The target is an HPr-rel-A system PqqD family peptide chaperone from Sphingomonas.

Target sequence: MAPLPHFRAEPYAVHPVIATADDMTLLFHRASGETHLLAAPMPDMLELLGEAPDTAAGLTARLCDRLGIAVDEEAGTVVSHRLAELEAAGLVWRD

Starting antibody Fv, numbered sequentially along each chain: VH: EVQLLESGGDLIQPGGSLRLSCAASGVTFDDYPASWVRQAPGKGLEWVSIIGDFGRTNYADSVKGRFTISRDNSKNTLYLQMHSLRAEDTAVYYCARLEHITARFVWGKGTTVTVSS VL: DIVMTQSPSFLSASVGDRVTITCRASQGINGFLAWYQQKPGKAPKLLIQAASILQSGVPSRFSGSGSGTEFTLTISSLQPEDFATYYCQQLKSTPWTFGQGTKVEIK

Modelled complex:
């Protein structure tokens, strides 16, 4: 029985945040040298993973609590898709 | 390769209804901000509507109550349902979607709606 | 809603001229401003993101600056292919509104 993967991010404070908007964050990723325009909920996800690693399900619950919305299957699907995108960009990795 | 392709534009009489579609390939609409933007002949770009994270929507005052933005993630398609069409709704309608992390907006090619008696 | 006002609405210029287009927001937008170029019959093309970040494949004669509520697009030496209509768009708050456009024409 394989354990579910845990996702991790650097502590959020290590990223220079250039500017914030209501639904976006302009962020410099030192390791890649790239500047990213991250749409919500990606900045919140990075903050949460930077505080503590989690499974996709655990992160979904924490994110929904932060946003004041109910946890459902659609939220889990969205978080899984966003995690894959963050992982491809090198902002998130799994242990 | 990311592509957005609008369809459903037509010639229609005032008071009529149309549904515009925007099919995506190479990218998903999954709670990314996606928008309809229109351009009347010889005029500038006008934001029409947006659907954002978890299905939250907003509309320009000029279309509020008449147009409904929606998306069907299983079909990877964005919609604009238009009712009570007026001559001033005549325009090319573009769909646009924020391409995440690359900081690019992807635009479709547009579909033309003509409202004329 | 954040209102974006461009000036001028029309600009007549010669090849080689320095061209400046201004975009003013009704409230602060934290530099979340995009500039687009549009030619007749085509979808808008992104030139500048986040007020000053030049997009890949865009000539270096294009530059953007500004902060708070006032932003400029500058074309340092106008070329024949630059005759087009230019739009700003704010991305600070939904709805992500556009300026009314600036048409750049041959003098």
């Amino acid at each position: 029985m394989a354990p579910l993967p845990h996702f991790r991010a650097e502590p959020y404070a290590v990223h220079p945040v250039i500017a914030t908007a209501d639904d976006m964050t302009l962020l410099f990723h030192r390791a890649s040298g790239e500047t990213h325009l991250l749409a919500a909920p990606m900045p919140d996800m990075l903050e949460l993973l930077g505080e503590a690693p989690d499974t996709a399900a655990g992160l979904t619950a924490r994110l929904c609590d932060r946003l004041g919305i109910a946890v459902d299957e659609e939220a889990g699907t969205v978080v899984s898709h966003r995690l894959a995108e963050l992982e491809a960009a090198g902002l998130v990795w799994r242990d | 390769e990311v592509q957005l392709l609008e369809s459903g534009g037509d010639l229609i009489q005032p008071g009529g209804s149309l549904r515009l579609s925007c099919a995506a390939s190479g990218v998903t609409f999954d709670d990314y901000p996606a928008s309809w933007v229109r351009q009347a002949p010889g005029k500038g770009l006008e934001w029409v509507s947006i659907i954002g994270d978890f299905g939250r929507t907003n509309y320009a005052d000029s279309v509020k109550g008449r147009f409904t933005i929606s998306r069907d993630n299983s079909k990877n398609t964005l919609y604009l349902q238009m009712h009570s069409l007026r001559a001033e709704d005549t325009a090319v309608y573009y769909c646009a979607r924020l391409e995440h992390i690359t900081a690019r907006f992807v635009w479709g090619k547009g579909t033309t709606v003509t409202v004329s008696s | 809603d954040i209102v974006m006002t461009q000036s001028p609405s029309f600009l007549s210029a010669s090849v080689g001229d320095r061209v400046t287009i201004t975009c003013r927001a009704s409230q602060g937008i934290n530099g979340f401003l995009a500039w687009y170029q549009q030619k007749p019959g085509k979808a808008p093309k992104l030139l500048i993101q986040a007020a000053s970040i030049l997009q890949s494949g865009v000539p270096s004669r294009f530059s953007g600056s500004g902060s708070g509520t006032e932003f400029t697009l500058t074309i340092s030496s106008l070329q024949p292919e630059d005759f087009a209509t230019y739009y700003c768009q704010q991305l600070k708050s939904t709805p992500w509104t556009f300026g009314q456009g600036t048409k750049v024409e041959i003098k």

All structures and binding changes here are computed predictions, not lab measurements.

Round 1 makes the substitutions VH D31F and P33W in CDR-H1, which together are predicted to stabilize the complex. VH D31 touches the target's V78 but puts a negative charge near its E74. Phenylalanine removes that charge, lies against E74, T77 and V78 on a target helix, and hydrogen-bonds to target R82 through its backbone. VH P33 only grazes target A39, whereas tryptophan reaches D23 and bonds to the backbone of A40. Relief of repulsion and added contact may both help. The pair becomes the running best.

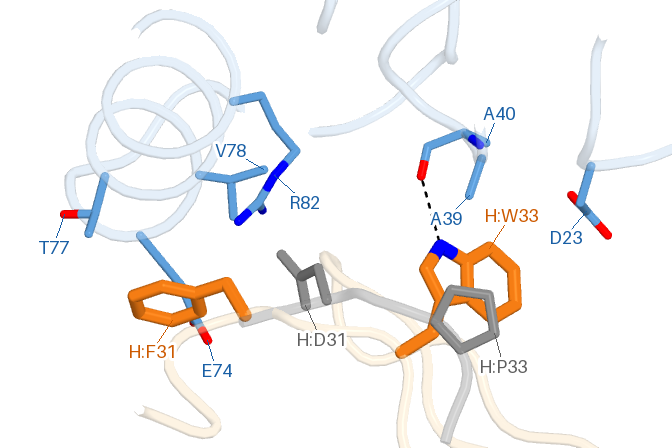
VH D31F and P33W near target D23, A40, E74 and V78, with old side chains gray, new ones orange and target residues blue. These views use one predicted model apiece and draw its polar contacts as dashes; the description keeps to bonds found in a majority of the models.

Round 2 combines VH F31R and T102Y with VL F32N and S93R. The set is predicted to destabilize the complex severely, and no reliable binding mode emerges. In the running best, VL F32 covers a largely nonpolar target patch including A19, A21, M24, L26 and L37, and VL S93 hydrogen-bonds to target D22. Losing that aromatic ring and the one at VH 31 could be costly, but the new contacts are unknown.

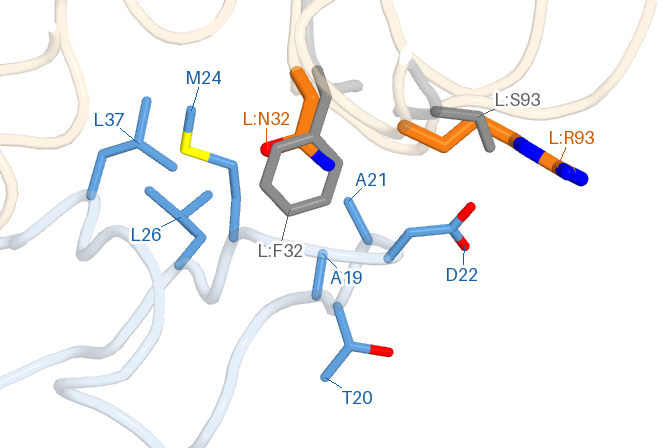
VL F32N and S93R laid onto the earlier design's pose, near target A21, D22, M24 and L37.

Round 3 tries VH F54Y in CDR-H2 and I101L in CDR-H3. Chemically modest as they are, they are predicted to destabilize the complex greatly, again leaving its geometry uncertain. VH F54 sits among the target's P41, L67, I69, A75 and V78, and VH I101 among its L38, M42, L86 and A89. These hydrophobic sites may be sensitive to an added hydroxyl or a shifted branch point.

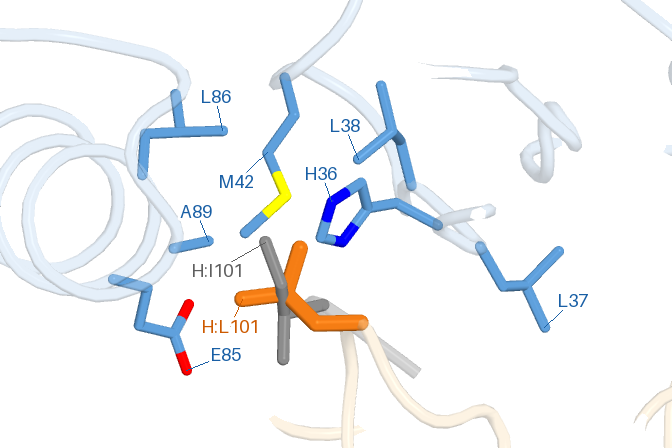
VH I101L beside target L38, M42, L86 and A89.

In round 4, VL F32I in CDR-L1 and T94F in CDR-L3 are predicted to stabilize the complex. Isoleucine keeps the target's T20, A21 and L37 but covers less than the ring did, and position 94 only brushes target D23 before and after. VH H100 also loses a hydrogen bond to target A40, so the contacts do not explain the gain. Both substitutions are carried forward.

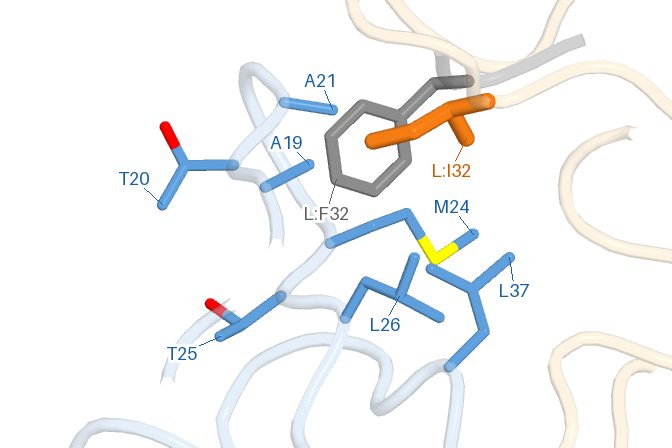
VL F32I against target T20, A21, M24, L26 and L37.

Round 5 introduces VH T102F and VL F94M, with predicted stability about unchanged. VH T102 has little contact with target L37 in the running best, while F102 pairs with it backbone to backbone, an interaction that needs no particular side chain. VL M94 stays peripheral, near target D22 and D23. Neither substitution is kept.

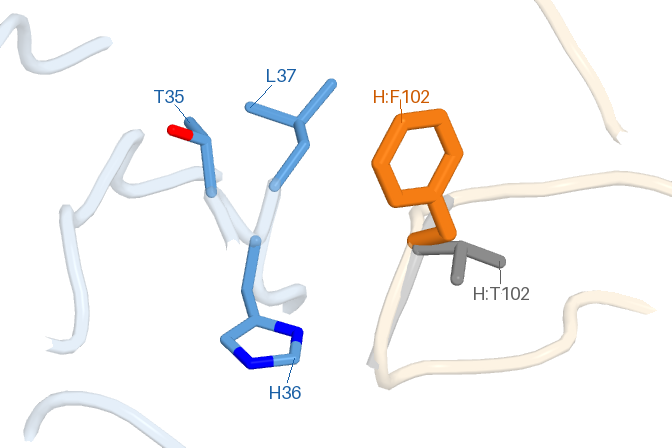
VH T102F next to target T35, H36 and L37.

VH F31M and VL S93G, in round 6, are predicted neither to stabilize nor to destabilize the complex appreciably. Methionine retains the target's E74, T77 and V78, though not H81, suggesting that a flexible nonpolar chain can stand in for the ring. Glycine gives up the serine's hydrogen bond to target D22 at no evident net cost. The running best stays.

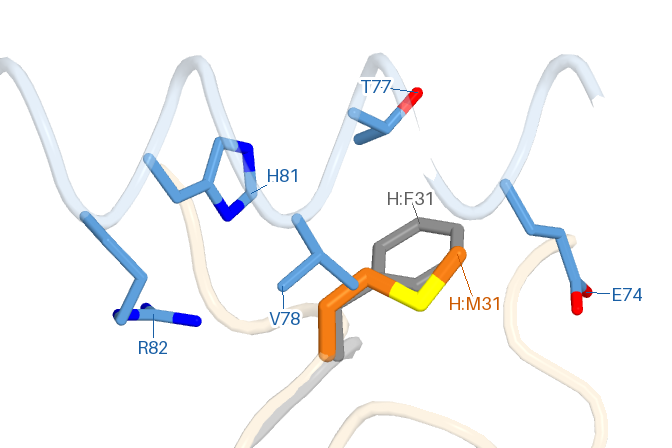
VH F31M along target E74, T77, V78, H81 and R82.

Round 7 brings VH Y32S, G52K, G55K and T102S, a combination predicted to stabilize the complex. Serine at VH 32 keeps a hydrogen bond to target R82 while dropping tyrosine's packing there and its bond to E85. Where the glycines had no lasting contact, VH K52 comes within reach of target D23 and VH K55 bonds to target E74 through its backbone, as VH F54 now does too. VH S102 pairs with the backbone of target L37.

Positive charge near acidic residues may help, although neither lysine forms a salt bridge and VH D53 loses one with target R82. No substitution can be credited alone, and all four enter the running best.

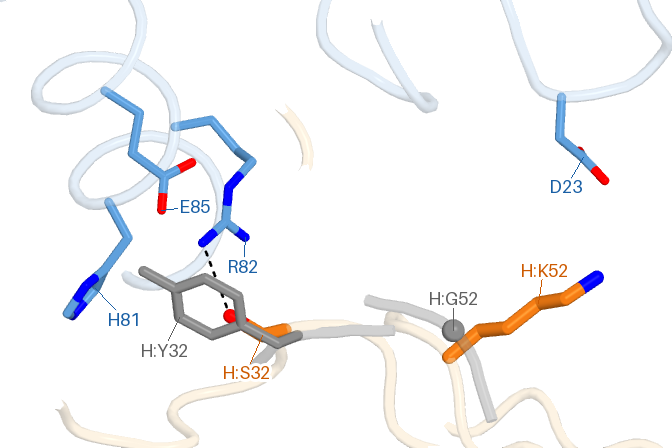
VH Y32S and G52K with target D23, H81, R82 and E85.

Round 8 tests VH F31L, D53P, R56K and S102P, and the prediction is a destabilized complex. VH L31 and P53 touch the same target residues as their predecessors, and position 56 stays clear of the target. The main local difference is that VH P102 loses the backbone bond to target L37, plausibly because proline lacks an amide hydrogen and restricts the loop. The bonds from VH S32 to target R82 and VH K55 to target E74 also disappear.

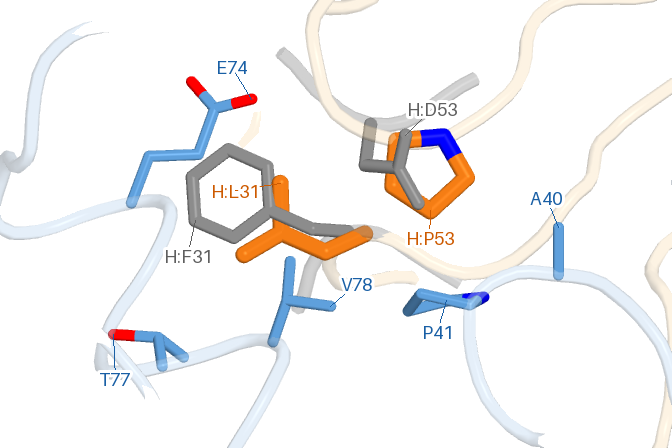
VH F31L and D53P near target P41, E74, T77 and V78.

The round 9 substitutions, VH D30E and S32L, are predicted to destabilize the complex. The longer glutamate still touches target T77 but loses aspartate's packing and hydrogen bond with H81. Leucine cannot reproduce the serine hydroxyl's bond to target R82. A new salt bridge between VH R56 and target D23 apparently does not make up for these losses along the helix.

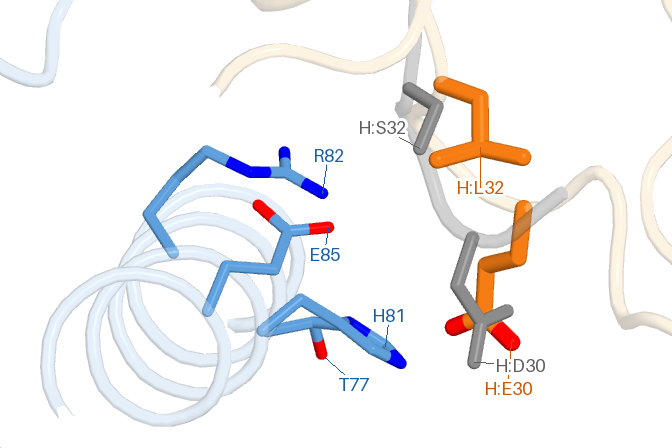
VH D30E and S32L facing target T77, H81, R82 and E85.

Round 10 places valines at two sites, VH W33V and D53V, and a large destabilization is predicted. VH V53 still rests on target V78, but VH V33 no longer reaches target D23 or A40. The hydrogen bonds of VH S32 and S102 go as well. Removing the large indole is a likely cause, though the lost charge at 53 may contribute.

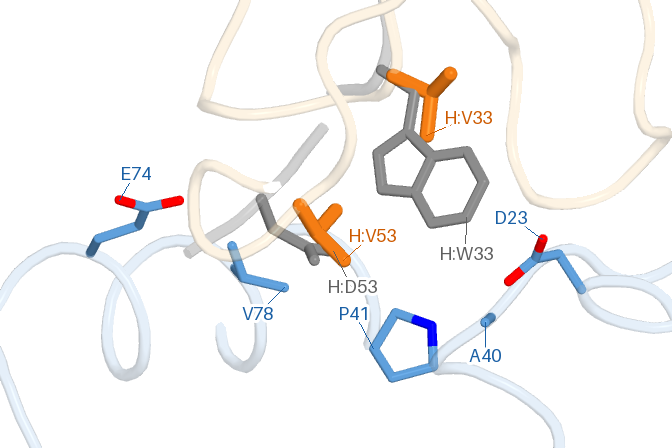
VH W33V and D53V near target D23, A40 and V78.

With VH F31K and D53K, round 11 is predicted to destabilize the complex strongly. VH K31 lies along target T77, V78 and H81 without pairing with E74. VH K53 keeps its contact with target V78 but brings positive charge close to R82, and the bond between VH S32 and that arginine is lost. Repulsion is a reasonable explanation, so the value of a lysine seems to depend on its neighbors.

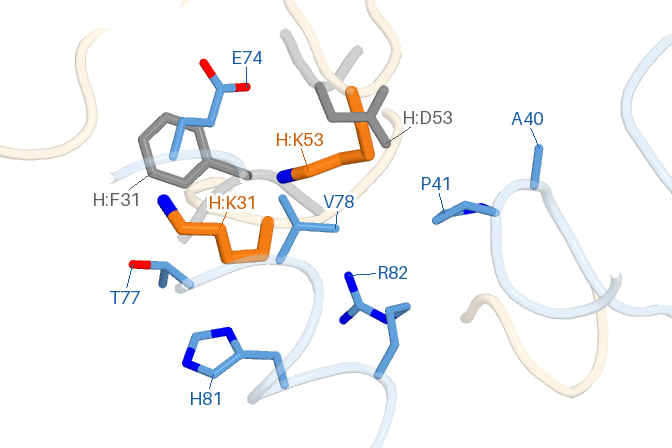
VH F31K and D53K beside target E74, V78, H81 and R82.

Round 12 pairs VH F54Y with I101R, which is predicted to destabilize the complex sharply. Tyrosine keeps most of the phenylalanine's contacts but loses target L67. Arginine leaves the hydrophobic pocket of target L38, M42, L86 and A89, instead touching A88 and bonding to its backbone. The vacated pocket is probably costly, but F54Y is shared with round 3 and could contribute to both results.

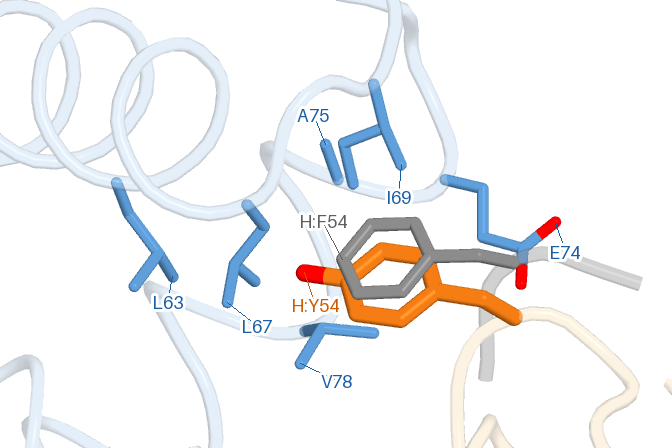
VH F54Y among target L67, I69, E74, A75 and V78.

Round 13 makes VH F31L and A103P, for a predicted destabilization. Leucine trades contact with target E74 for H81. VH A103 touches target M24 and L37 and pairs with the L37 backbone, whereas proline keeps only the packing against L37. As in round 8, a CDR-H3 proline appears to interrupt bonding to the target strand, although both rounds also contain F31L.

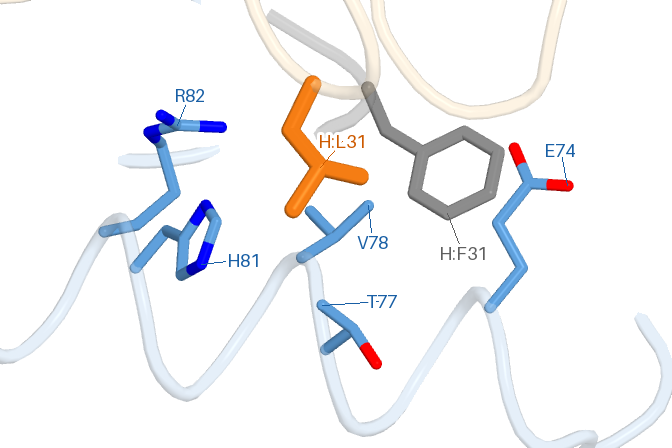
VH F31L against target E74, T77, V78 and H81.

Round 14 combines VH S102Y with VL A50G in CDR-L2. The complex is predicted to be heavily destabilized. Tyrosine loses the backbone bond to target L37, and glycine removes the methyl group that touches target L26. Farther away, VL K92 loses its salt bridge and VL S93 its hydrogen bond to target D22. Since phenylalanine at VH 102 is tolerated in round 5, bulk alone is an unconvincing explanation, and the small VL contact may matter.

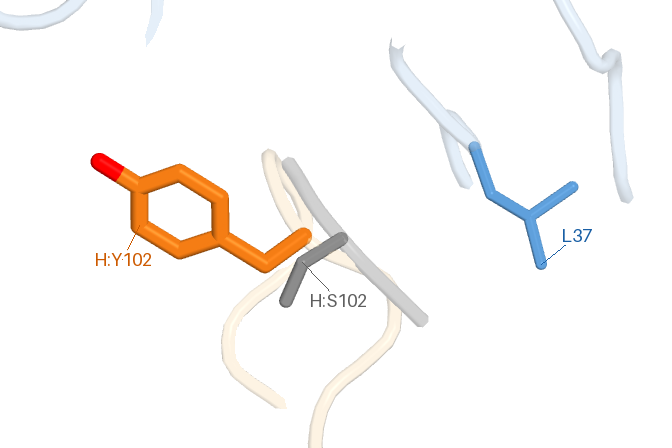
VH S102Y beside target L37.

In round 15, VH F31H and S32F join VL L91Y and W96K, and together they are predicted to destabilize the complex greatly. VH H31 preserves the helix contacts, while VH F32 lies against target H81, R82 and E85 without serine's hydrogen bond. VL Y91 gains packing on target M24 and L37, but VL K96 hardly reaches the M24 that tryptophan covered. Putting a charge beside this nonpolar residue may contribute, as may the lost bond.

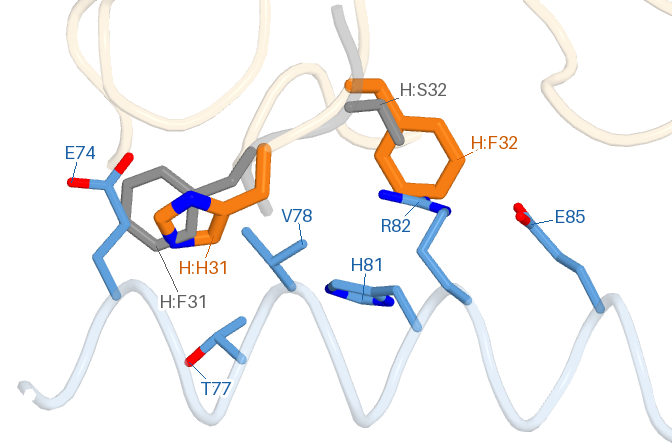
VH F31H and S32F along target E74, V78, H81, R82 and E85.

Round 16 tries VH S32W and K55Y, also predicted to destabilize the complex. Tryptophan only skims target R82, to which serine was hydrogen-bonded. Tyrosine rests against target E74 but loses the backbone bond and removes a positive charge from an acidic area. Aromatic bulk seems a poor exchange for these polar interactions.

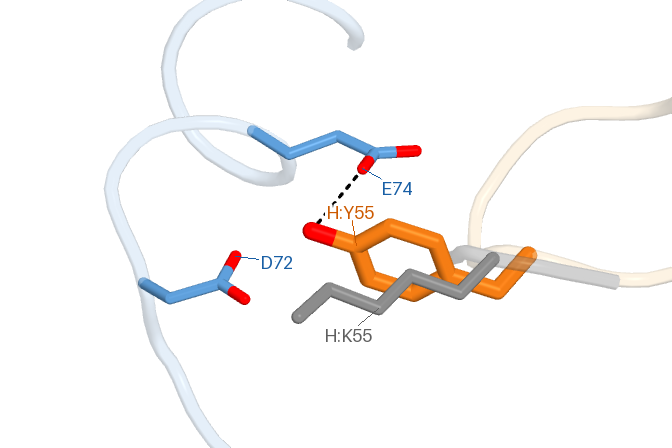
VH K55Y near target D72 and E74.

For round 17, VH I101V and S102P, destabilization is the predicted result. The shorter valine keeps target M42 and A89 and touches E85, but no longer reaches L38 or L86. Proline again loses the bond to target L37, and neighboring VH H100 loses its bonds to target A39 and A40. An underfilled pocket and disrupted backbone pairing could both be responsible.

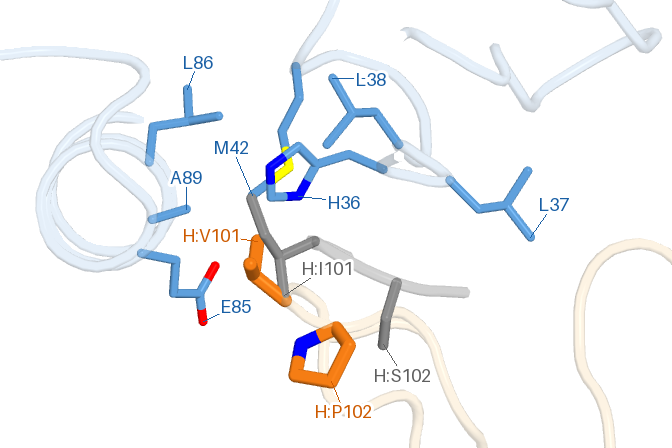
VH I101V and S102P near target L37, L38, M42, L86 and A89.

The best design overall is the one from round 7, carrying VH D31F, Y32S, P33W, G52K, G55K and T102S with VL F32I and T94F. It is predicted to form a much more stable complex than the starting Fv, with a confidently modelled interface.

Final sequences: VH: EVQLLESGGDLIQPGGSLRLSCAASGVTFDFSWASWVRQAPGKGLEWVSIIKDFKRTNYADSVKGRFTISRDNSKNTLYLQMHSLRAEDTAVYYCARLEHISARFVWGKGTTVTVSS VL: DIVMTQSPSFLSASVGDRVTITCRASQGINGILAWYQQKPGKAPKLLIQAASILQSGVPSRFSGSGSGTEFTLTISSLQPEDFATYYCQQLKSFPWTFGQGTKVEIK

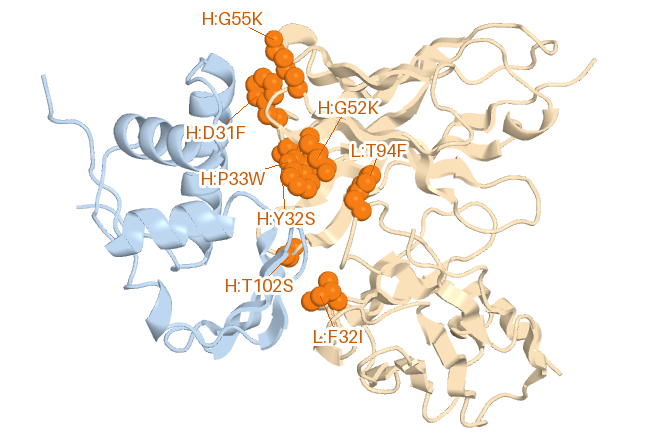
The whole final complex, with the target pale blue, the binder pale orange and side chains that differ from the start as orange spheres.

The predictions favor a binder that fills the target's hydrophobic sites while pairing with its strand backbone, though every inference rests on combined substitutions. VH I101 suits the pocket of L38, M42, L86 and A89, and VH F54 the patch of L67, I69, A75 and V78. VH H100, S102 and A103 supply backbone bonds to target A39 and L37, and VH W33 provides the bulk to reach target D23 and A40. Along the target helix, the preference is for phenylalanine or methionine at VH 31, with D30 bonding to target H81 and S32 to R82. Lysines at VH 52 and 55 fit near target D23 and E74. VL I32, A50 and W96 give nonpolar cover to target A21, L26, M24 and L37, while VL K92 pairs with target D22.

The same predictions argue against proline at VH 102 or 103, charge at VH 31 or 101 or VL 96, and positive charge at VH 53 beside target R82. They also disfavor designs that shrink VH W33 or VL A50, add a hydroxyl to VH F54, reshape VH I101, or give up the hydrogen bond at VH 32.